# A nanobody against acyl carrier protein: swap by swap

The target is acyl carrier protein from Xanthomonadales; the sequence shown may be one domain of it.

Target sequence, numbered sequentially from 1: MIALQKAKKILSGSLFIPVEMIGDDASLQSIKELDSISFATIATELEDLLGKSIDPVDLISLHTVRDLAELIDRYQ

Starting nanobody, numbered the same way: QVQLQESGGGLVQPGGSLRLSCAASGSISSGDLLGWYRQAPGKQREQVATILPYGALLYADSVKGRFTISRDNAKNTVYLQMNSLKPEDTAVYYCNAATSDPRKTITESWGQGTQVTVSS

Predicted starting complex, target first:
Amino acid sequence: MIALQKAKKILSGSLFIPVEMIGDDASLQSIKELDSISFATIATELEDLLGKSIDPVDLISLHTVRDLAELIDRYQ
Amino acid sequence: QVQLQESGGGLVQPGGSLRLSCAASGSISSGDLLGWYRQAPGKQREQVATILPYGALLYADSVKGRFTISRDNAKNTVYLQMNSLKPEDTAVYYCNAATSDPRKTITESWGQGTQVTVSS
Repeated sequence: MIALQKAKKILSGSLFIPVEMIGDDASLQSIKELDSISFATIATELEDLLGKSIDPVDLISLHTVRDLAELIDRYQ
Repeated sequence: QVQLQESGGGLVQPGGSLRLSCAASGSISSGDLLGWYRQAPGKQREQVATILPYGALLYADSVKGRFTISRDNAKNTVYLQMNSLKPEDTAVYYCNAATSDPRKTITESWGQGTQVTVSS
């Protein structure tokens, strides 16, 4: 499964929106469902996917869906 | 650039409590990271508690349920309430702030650290 597909699956599950509604370069800040709870869920799902802890500094650079995919690639 | 100043460290008995404070100078936005790391002698620095974008909170497993991070935006200050302290919590605690601008450049600031010692 490519990193972009993994990123969209995490976002879909954490935000309860269909995968097909998530653009490759969509702005995370434009997603109305994104809040403190759902962002924490995304972080938890990322750590589960990667099998390791994520440096919180890497999470603040996530601006788009593609950024999330790139983070997944960096940790694998 | 954000400048950080920690306070509140000290010596405490096991089971005790401490509250660390980190006063920040400069602007802190909702997209910024504010948090606490710690480093014990001979160990790598580890994340303890962090306030992430959107106000999400991230805790290390070893401190969940015992430590609480919070912020006072009016005072531009971040706090770490540490309860039920254990000898293994002994470390230098560092306040950290990080910002990511639109160019995805990460700028980090660190405090000088405050010693927390948990001993009988």

Every structure, contact and binding outcome below is computed, and none has been measured in an experiment.

## 1. Leu33 to Trp, Gly55 to Asp

This double mutant ranks worse than the starting design in predicted binding, so the starting design remains the parent. In the parent, Leu33 in CDR1 sits against the target's Pro56, Val57 and Ile60, while Gly55 in CDR2 only grazes the target's Ser36. The model gives no reliable placement for either new residue. Trp is much bulkier than Leu and may not fit the same space, but the pair doesn't show which swap does the harm.

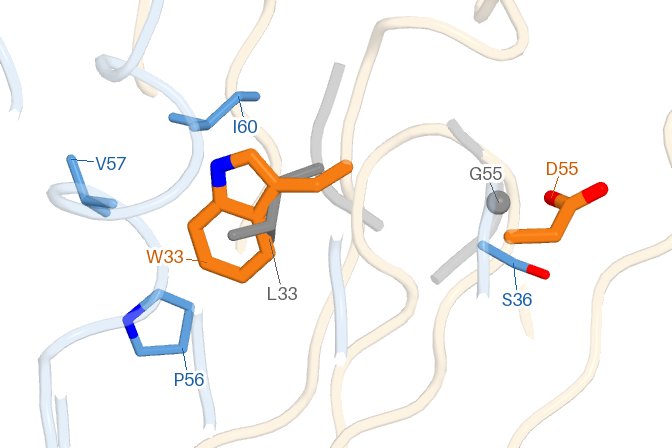
Close-up of Leu33 to Trp and Gly55 to Asp, with the old side chains gray, the new ones orange, and the target's Ser36, Pro56, Val57 and Ile60 blue. Only one of the repeated predictions is pictured each time, with dashes for its possible hydrogen bonds; some don't hold up in repeat predictions, and the text doesn't count them.

## 2. Leu52 to Ile, Tyr54 to Phe, Ile106 to Val

Computed binding goes up, and this triple mutant becomes the parent. In CDR2, Tyr54 touches the target's Leu34, Asp35 and Phe39; Phe54 keeps all three, adds Gln29, and forms a backbone-to-backbone hydrogen bond with Ser36. Ile52 keeps Phe39 but gives up Pro56 and Leu59. In CDR3, residue 106 moves from Val57 to Ile60. Losing the Tyr hydroxyl may suit the greasy surface around Leu34 and Phe39, though the three swaps can't be credited separately.

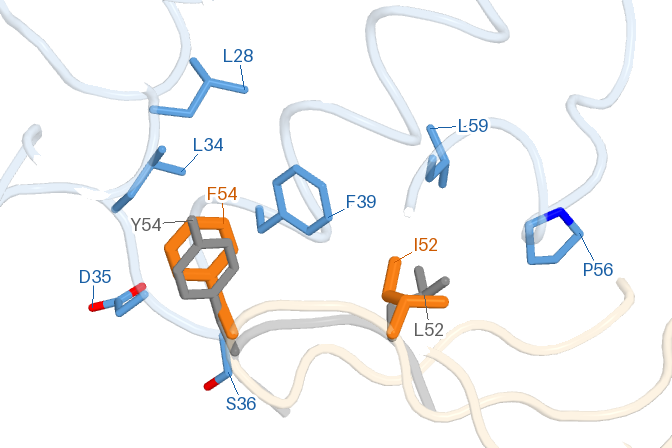
Close-up of Leu52 to Ile and Tyr54 to Phe, with the target's Leu28, Leu34, Asp35, Ser36, Phe39, Pro56 and Leu59.

## 3. Gly55 to Asp, Leu57 to Ile

The double mutant is predicted to strengthen binding and is carried forward as the parent. Its contacts offer little explanation. Asp55 still only brushes the target's Ser36, as Gly55 does, and Ile57 loses the faint touch that Leu57 has on Ala40. Both positions are in CDR2, and the gain belongs to the pair.

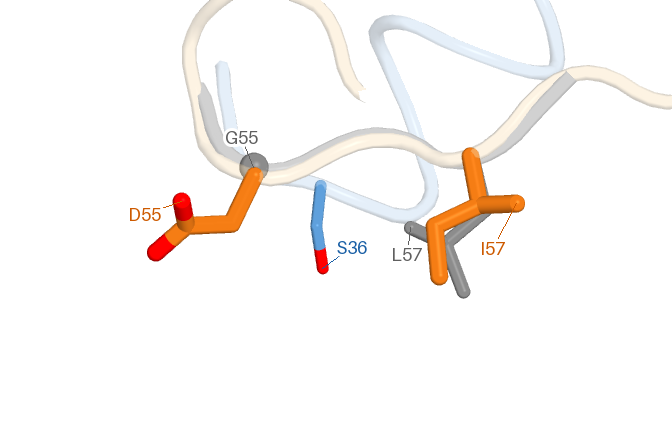
Close-up of Gly55 to Asp and Leu57 to Ile, with the target's Ser36.

## 4. Ala56 to Met

This single swap is computed to be highly unfavorable, and the parent stands. Ala56, in CDR2, nestles against the target's Ser36, Phe39 and Ala40. Met56 keeps Phe39 and Ala40 but loses Ser36. Nearby, Phe54 loses Gln29 and its backbone hydrogen bond with Ser36, and Pro53 loses Phe39, while Ile52 picks up Leu59 and Ile60. The likely problem is size: the longer side chain seems to disturb its neighbors.

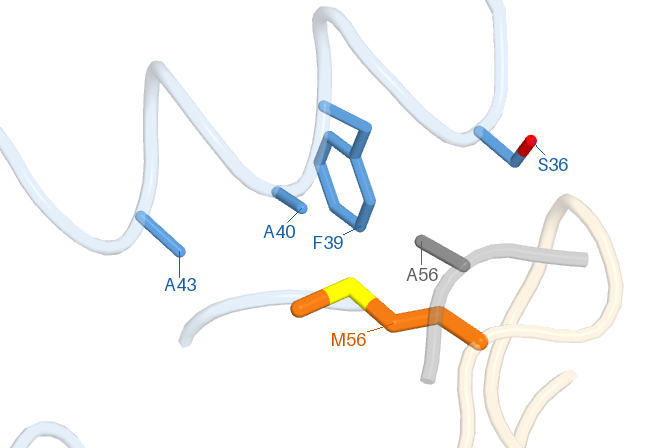
Close-up of Ala56 to Met, with the target's Ser36, Phe39, Ala40 and Ala43.

## 5. Ile52 to Leu, Pro53 to Arg, Ala56 to Phe

Predicted binding weakens by a large margin, so the parent is kept. All three swaps are in CDR2. Leu52 trades the target's Phe39 for Pro56 and Leu59, Arg53 has only glancing contacts where Pro53 rests on Phe39 and Ile60, and Phe56 loses Ser36. Phe54 again loses its backbone hydrogen bond with Ser36. New hydrogen bonds from Ser100 to His63 and to the backbone of Ile60 don't make up for this. Phe's bulk at 56 may contribute, but the swaps aren't separated.

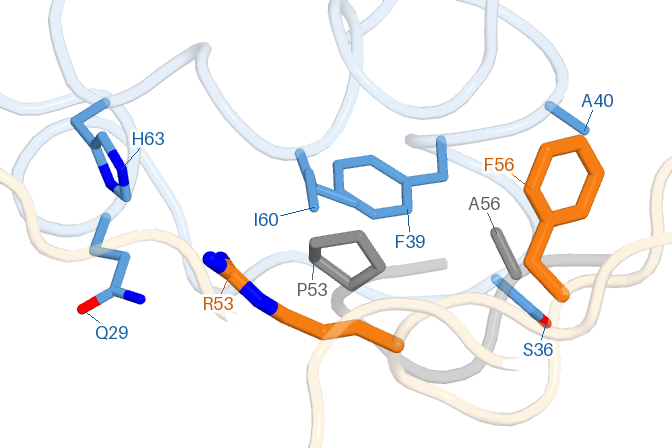
Close-up of Pro53 to Arg and Ala56 to Phe, with the target's Gln29, Ser36, Phe39, Ala40, Ile60 and His63.

## 6. Leu33 to Ile

The mutant ranks worse in the computed comparison, and the parent doesn't change. Ile33 holds on to the target's Val57 and Ile60 and gains Leu59, but it loses Pro56. In CDR2, Leu58 loses Ala40 and Pro56, and Pro53 loses Ile60. Leu and Ile are equally greasy and differ only in branching, so side-chain shape probably matters here.

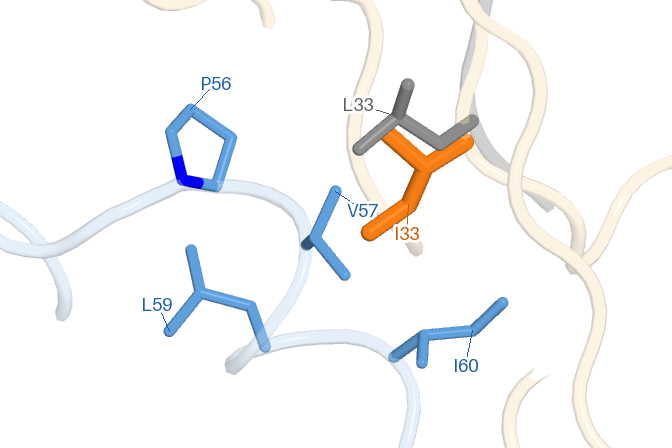
Close-up of Leu33 to Ile, with the target's Pro56, Val57, Leu59 and Ile60.

## 7. Pro53 to Val, Phe54 to Ile, Asp55 to Ser

This triple mutant is predicted to destabilize the complex severely, and the parent is retained. The parent's Pro53 lies against the target's Phe39 and Ile60, and its Phe54 covers Gln29, Leu34, Asp35 and Phe39. With all three CDR2 residues replaced, the model can't place any of them dependably. The loss of Phe54's aromatic ring is a plausible contributor, but not an isolated one.

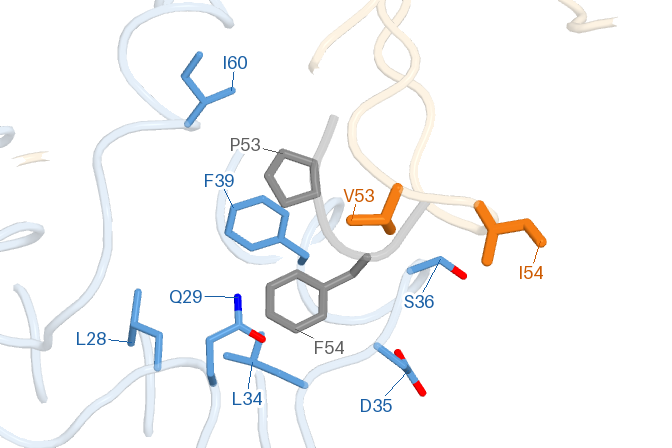
Close-up of Pro53 to Val and Phe54 to Ile, the variant laid onto the earlier design's pose, with the target's Leu28, Gln29, Leu34, Asp35, Ser36, Phe39 and Ile60.

## 8. Pro53 to Ile

On its own, this swap is predicted to stabilize the complex, and the mutant becomes the parent. Ile53 touches the same two target residues as Pro53, Phe39 and Ile60. Around it, Ile52 gains Leu59 and Ile60, and Lys104 in CDR3 gains His63 while losing its salt bridge with Glu70. Val106 loses Ile60. Ile is a larger greasy side chain than Pro, which may suit this hydrophobic patch better.

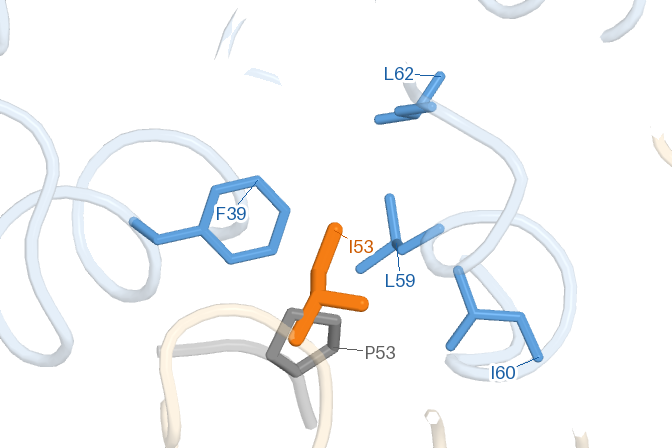
Close-up of Pro53 to Ile, with the target's Phe39, Leu59, Ile60 and Leu62.

## 9. Asp32 to Arg, Ser100 to Glu

Computed binding rises again, and this double mutant is the new parent. In CDR1, Asp32 only rests against the target's Ile60; the Arg32 side chain stays there and also hydrogen-bonds to the backbone of Ile60 and Leu62. In CDR3, Ser100 touches Ile60 and Ser61, whereas Glu100 hydrogen-bonds to Ser61 and His63. Val106 regains Ile60 as Ile52 loses it. Longer, charged side chains probably reach polar groups that the shorter ones miss, though the two swaps share the credit.

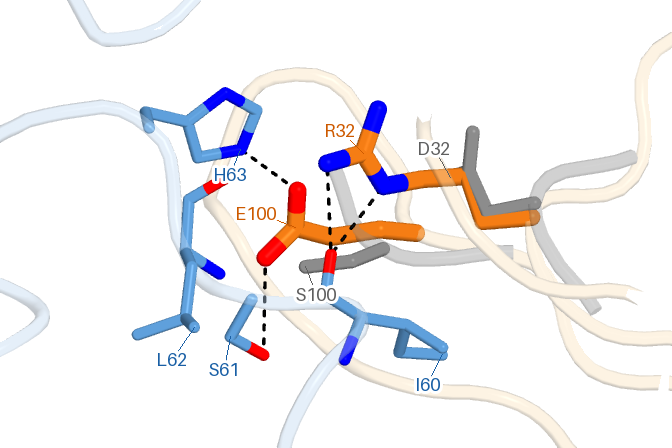
Close-up of Asp32 to Arg and Ser100 to Glu, with the target's Ile60, Ser61, Leu62 and His63.

## 10. Phe54 to Arg, Ala56 to Gly, Glu108 to Lys

The triple mutant ranks far worse in predicted binding, leaving the parent in place. There, Phe54 sits among the target's Leu28, Gln29, Leu34 and Phe39, Ala56 touches Ser36, Phe39 and Ala40, and Glu108 in CDR3 lies on Val57. None of the replacements gets a trustworthy position. Arg54 would bring charge to a largely greasy patch, a likely but unseparated part of the loss.

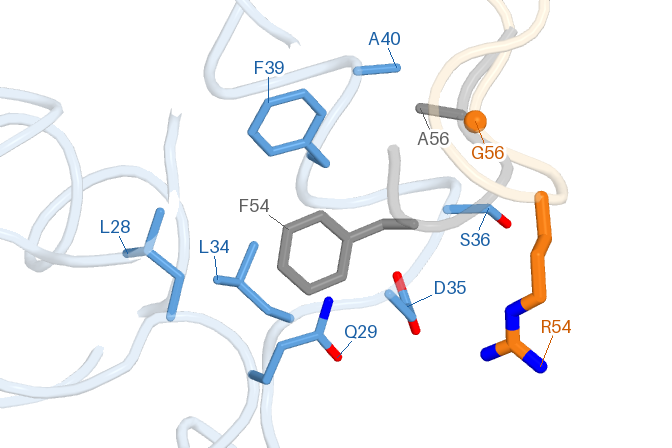
Close-up of Phe54 to Arg and Ala56 to Gly, the variant laid onto the earlier design's pose, with the target's Leu28, Gln29, Leu34, Asp35, Ser36, Phe39 and Ala40.

## 11. Leu58 to Gly

Computed binding drops sharply with this one swap, and the parent stays. Leu58, at the end of the CDR2 contact surface, lies against the target's Ala40, Ala43 and Pro56. Gly has no side chain to replace those contacts, which probably explains much of the loss. The model doesn't settle on a position for Gly58.

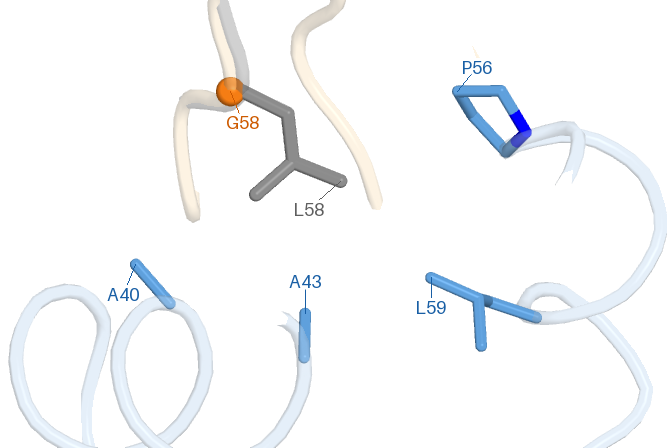
Close-up of Leu58 to Gly, the variant laid onto the earlier design's pose, with the target's Ala40, Ala43, Pro56 and Leu59.

## 12. Leu33 to Val, Glu100 to Phe

This pair is computed to be strongly unfavorable, so the parent is unchanged. Leu33 covers the target's Pro56, Val57 and Ile60, and Glu100 hydrogen-bonds to Ser61 and His63. Neither new residue is placed with any certainty. Phe's side chain can't form hydrogen bonds like those of Glu100, which may account for part of the loss.

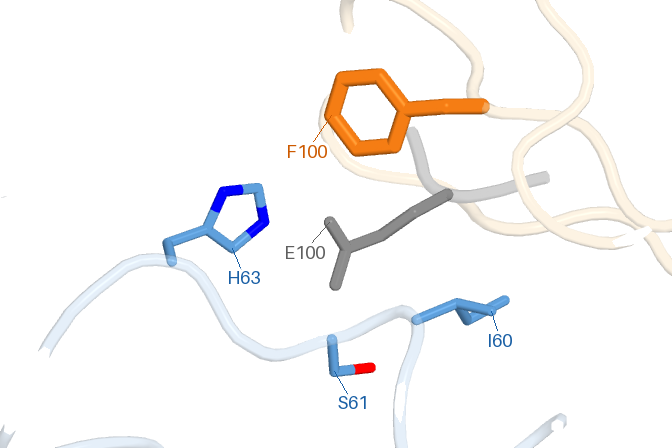
Close-up of Glu100 to Phe, the variant laid onto the earlier design's pose, with the target's Ile60, Ser61 and His63.

## 13. Arg32 to Lys, Leu33 to Glu, Ile53 to Leu

The triple mutant is predicted to weaken binding greatly, and the parent is kept. Lys32 loses both backbone hydrogen bonds and only skims the target's Ile60. Glu33 keeps Pro56 but not Val57 or Ile60, and Leu53 keeps Phe39 but not Ile60. Elsewhere, Ile52 loses Leu59 and Leu58 loses Pro56, while Phe54 gains Asp35. A negative charge at 33 is a poor match for hydrophobic neighbors, though all three swaps could contribute.

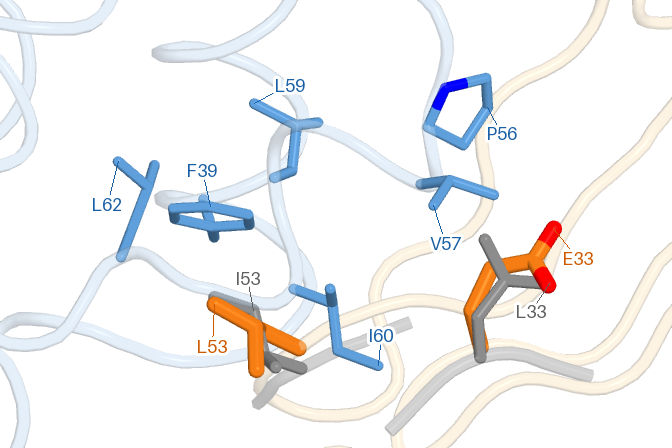
Close-up of Leu33 to Glu and Ile53 to Leu, with the target's Phe39, Pro56, Val57, Leu59, Ile60 and Leu62.

## 14. Ile53 to Pro, Asp55 to Gly

Predicted binding weakens, and the parent holds its place. Both swaps restore the starting design's residues in CDR2. Pro53 still meets the target's Phe39 and Ile60, and Gly55 still just reaches Ser36; the only listed loss is Ile52's contact with Leu59. Pro's smaller side chain may support its neighbor less well, but the contacts explain the result only in part.

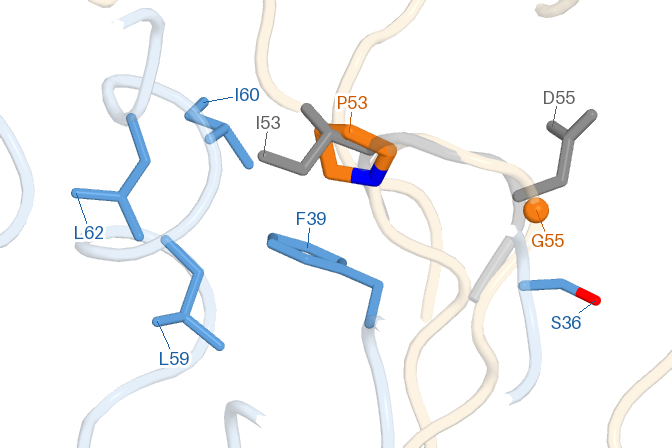
Close-up of Ile53 to Pro and Asp55 to Gly, with the target's Ser36, Phe39, Leu59, Ile60 and Leu62.

## 15. Ile52 to Thr, Ile53 to Leu

This CDR2 double mutant ranks far worse by computation, and the parent remains. Ile52 touches the target's Phe39 and Leu59, and Ile53 touches Phe39 and Ile60. Neither replacement has a dependable modelled position. Thr is smaller and more polar than Ile, so it probably suits these greasy partners less, but the effect of Leu53 can't be separated out.

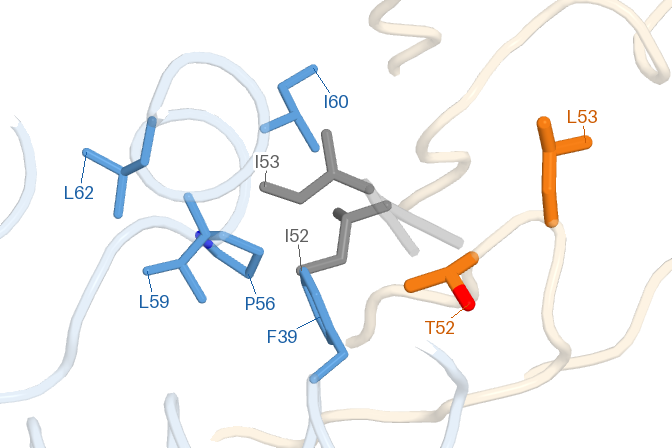
Close-up of Ile52 to Thr and Ile53 to Leu, with the target's Phe39, Pro56, Leu59, Ile60 and Leu62.

## 16. Arg32 to Met, Phe54 to Ile, Leu58 to Phe

The three swaps together are predicted to destabilize the complex by a wide margin, and the parent persists. They replace Arg32, which hydrogen-bonds to the backbone of the target's Ile60 and Leu62; Phe54, which sits among Leu28, Gln29, Leu34 and Phe39; and Leu58, which rests on Ala40, Ala43 and Pro56. The model is unsure where all three new side chains go. Met can't replace Arg's hydrogen bonds, one probable cost among several.

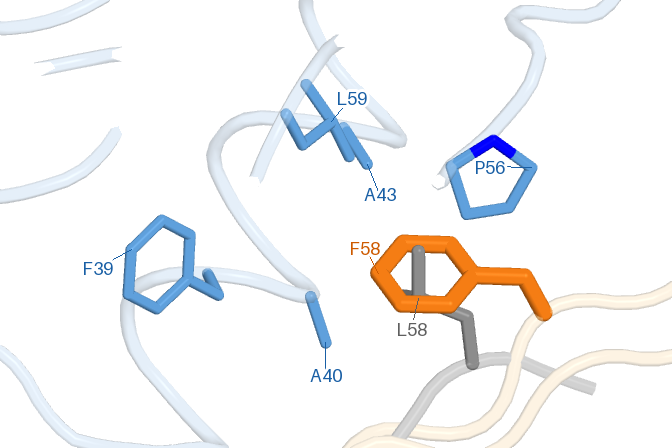
Close-up of Leu58 to Phe, with the target's Phe39, Ala40, Ala43, Pro56 and Leu59.

## 17. Asp55 to Lys, Val106 to Tyr

Computed binding goes down steeply for this pair, and the parent carries on. Asp55 has only a slight contact with the target's Ser36, while Val106 in CDR3 sits against Ile60. Both replacements are left without a reliable position. Tyr is far larger than Val and may not fit beside Ile60, but the charge reversal at 55 could matter too.

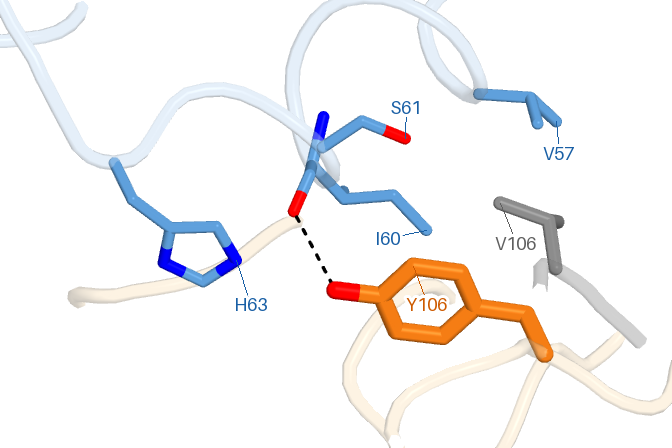
Close-up of Val106 to Tyr, with the target's Val57, Ile60, Ser61 and His63.

## 18. Arg32 to Leu, Ala98 to Tyr, Val106 to Phe

This triple mutant is computed to be very unfavorable, and the parent is not replaced. Tyr98, in CDR3, sits firmly on the target's Val57 and Ile60, where Ala98 has only a light touch, and Phe106 keeps Ile60. But Leu32 loses Arg32's hydrogen bonds, and Glu100 loses all its contacts with Ser61 and His63. Extra greasy contact seems not to repay the lost polar ones, though no single swap can be blamed.

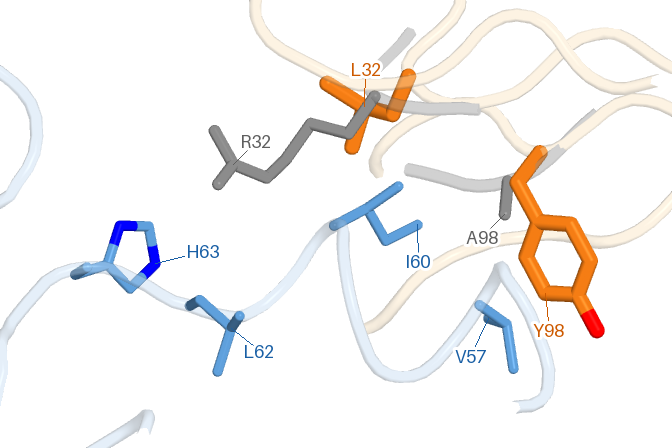
Close-up of Arg32 to Leu and Ala98 to Tyr, with the target's Val57, Ile60, Leu62 and His63.

## The final design

The best design is the double mutant from trial 9, which also carries the swaps kept from trials 2, 3 and 8. It ranks far better than the starting design in predicted binding.

Final nanobody: QVQLQESGGGLVQPGGSLRLSCAASGSISSGRLLGWYRQAPGKQREQVATIIIFDAILYADSVKGRFTISRDNAKNTVYLQMNSLKPEDTAVYYCNAATEDPRKTVTESWGQGTQVTVSS

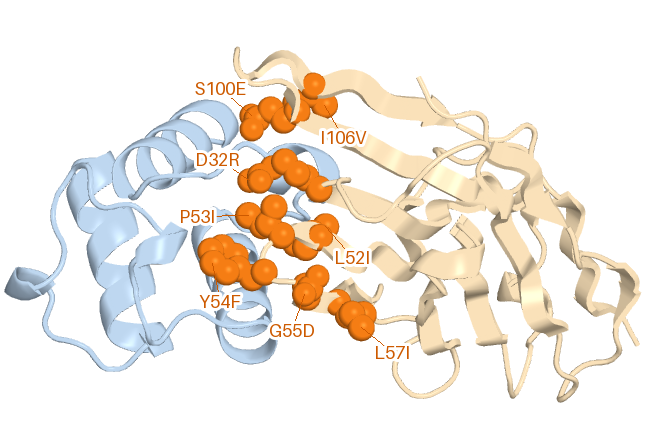
The whole final complex, with the target pale blue, the binder pale orange, and the side chains that differ from the start shown as orange spheres.

## What this target wants from a binder

The predictions favor a greasy CDR2 surface with closely matched side chains. Position 56 favors small Ala: Met alone is far worse, and Phe and Gly both fail in combinations. Position 58 needs a real side chain, since Gly alone is far worse; Leu is the best seen. At 53, Ile beats Pro in a direct comparison, while Arg, Val and Leu appear only in losing combinations. Ile at 52 and Phe at 54 belong to winning sets, and the mutants that put Thr at 52, or Ile or Arg at 54, all rank far worse.

In CDR1, Leu33 suits the target's Pro56, Val57 and Ile60. Even Ile alone is worse there, and Trp, Val and Glu fare badly alongside other swaps.

Around the target's residues 60 to 63, the predictions favor polar reach: Arg32 toward the backbone of Ile60 and Leu62, and Glu100 toward Ser61 and His63. The two arrive together, so their separate shares are unknown, but every mutant that replaces either one ranks far worse. Val106 beside them looks best kept small, as Tyr and Phe appear only in poor combinations.

Asp55 and Ile57 are kept with less certainty, because their contacts don't explain their gain. What the predictions advise against is bulk at 56, a missing side chain at 58, and, less certainly, charge at 33 or 54 and the loss of the polar contacts made by 32 and 100.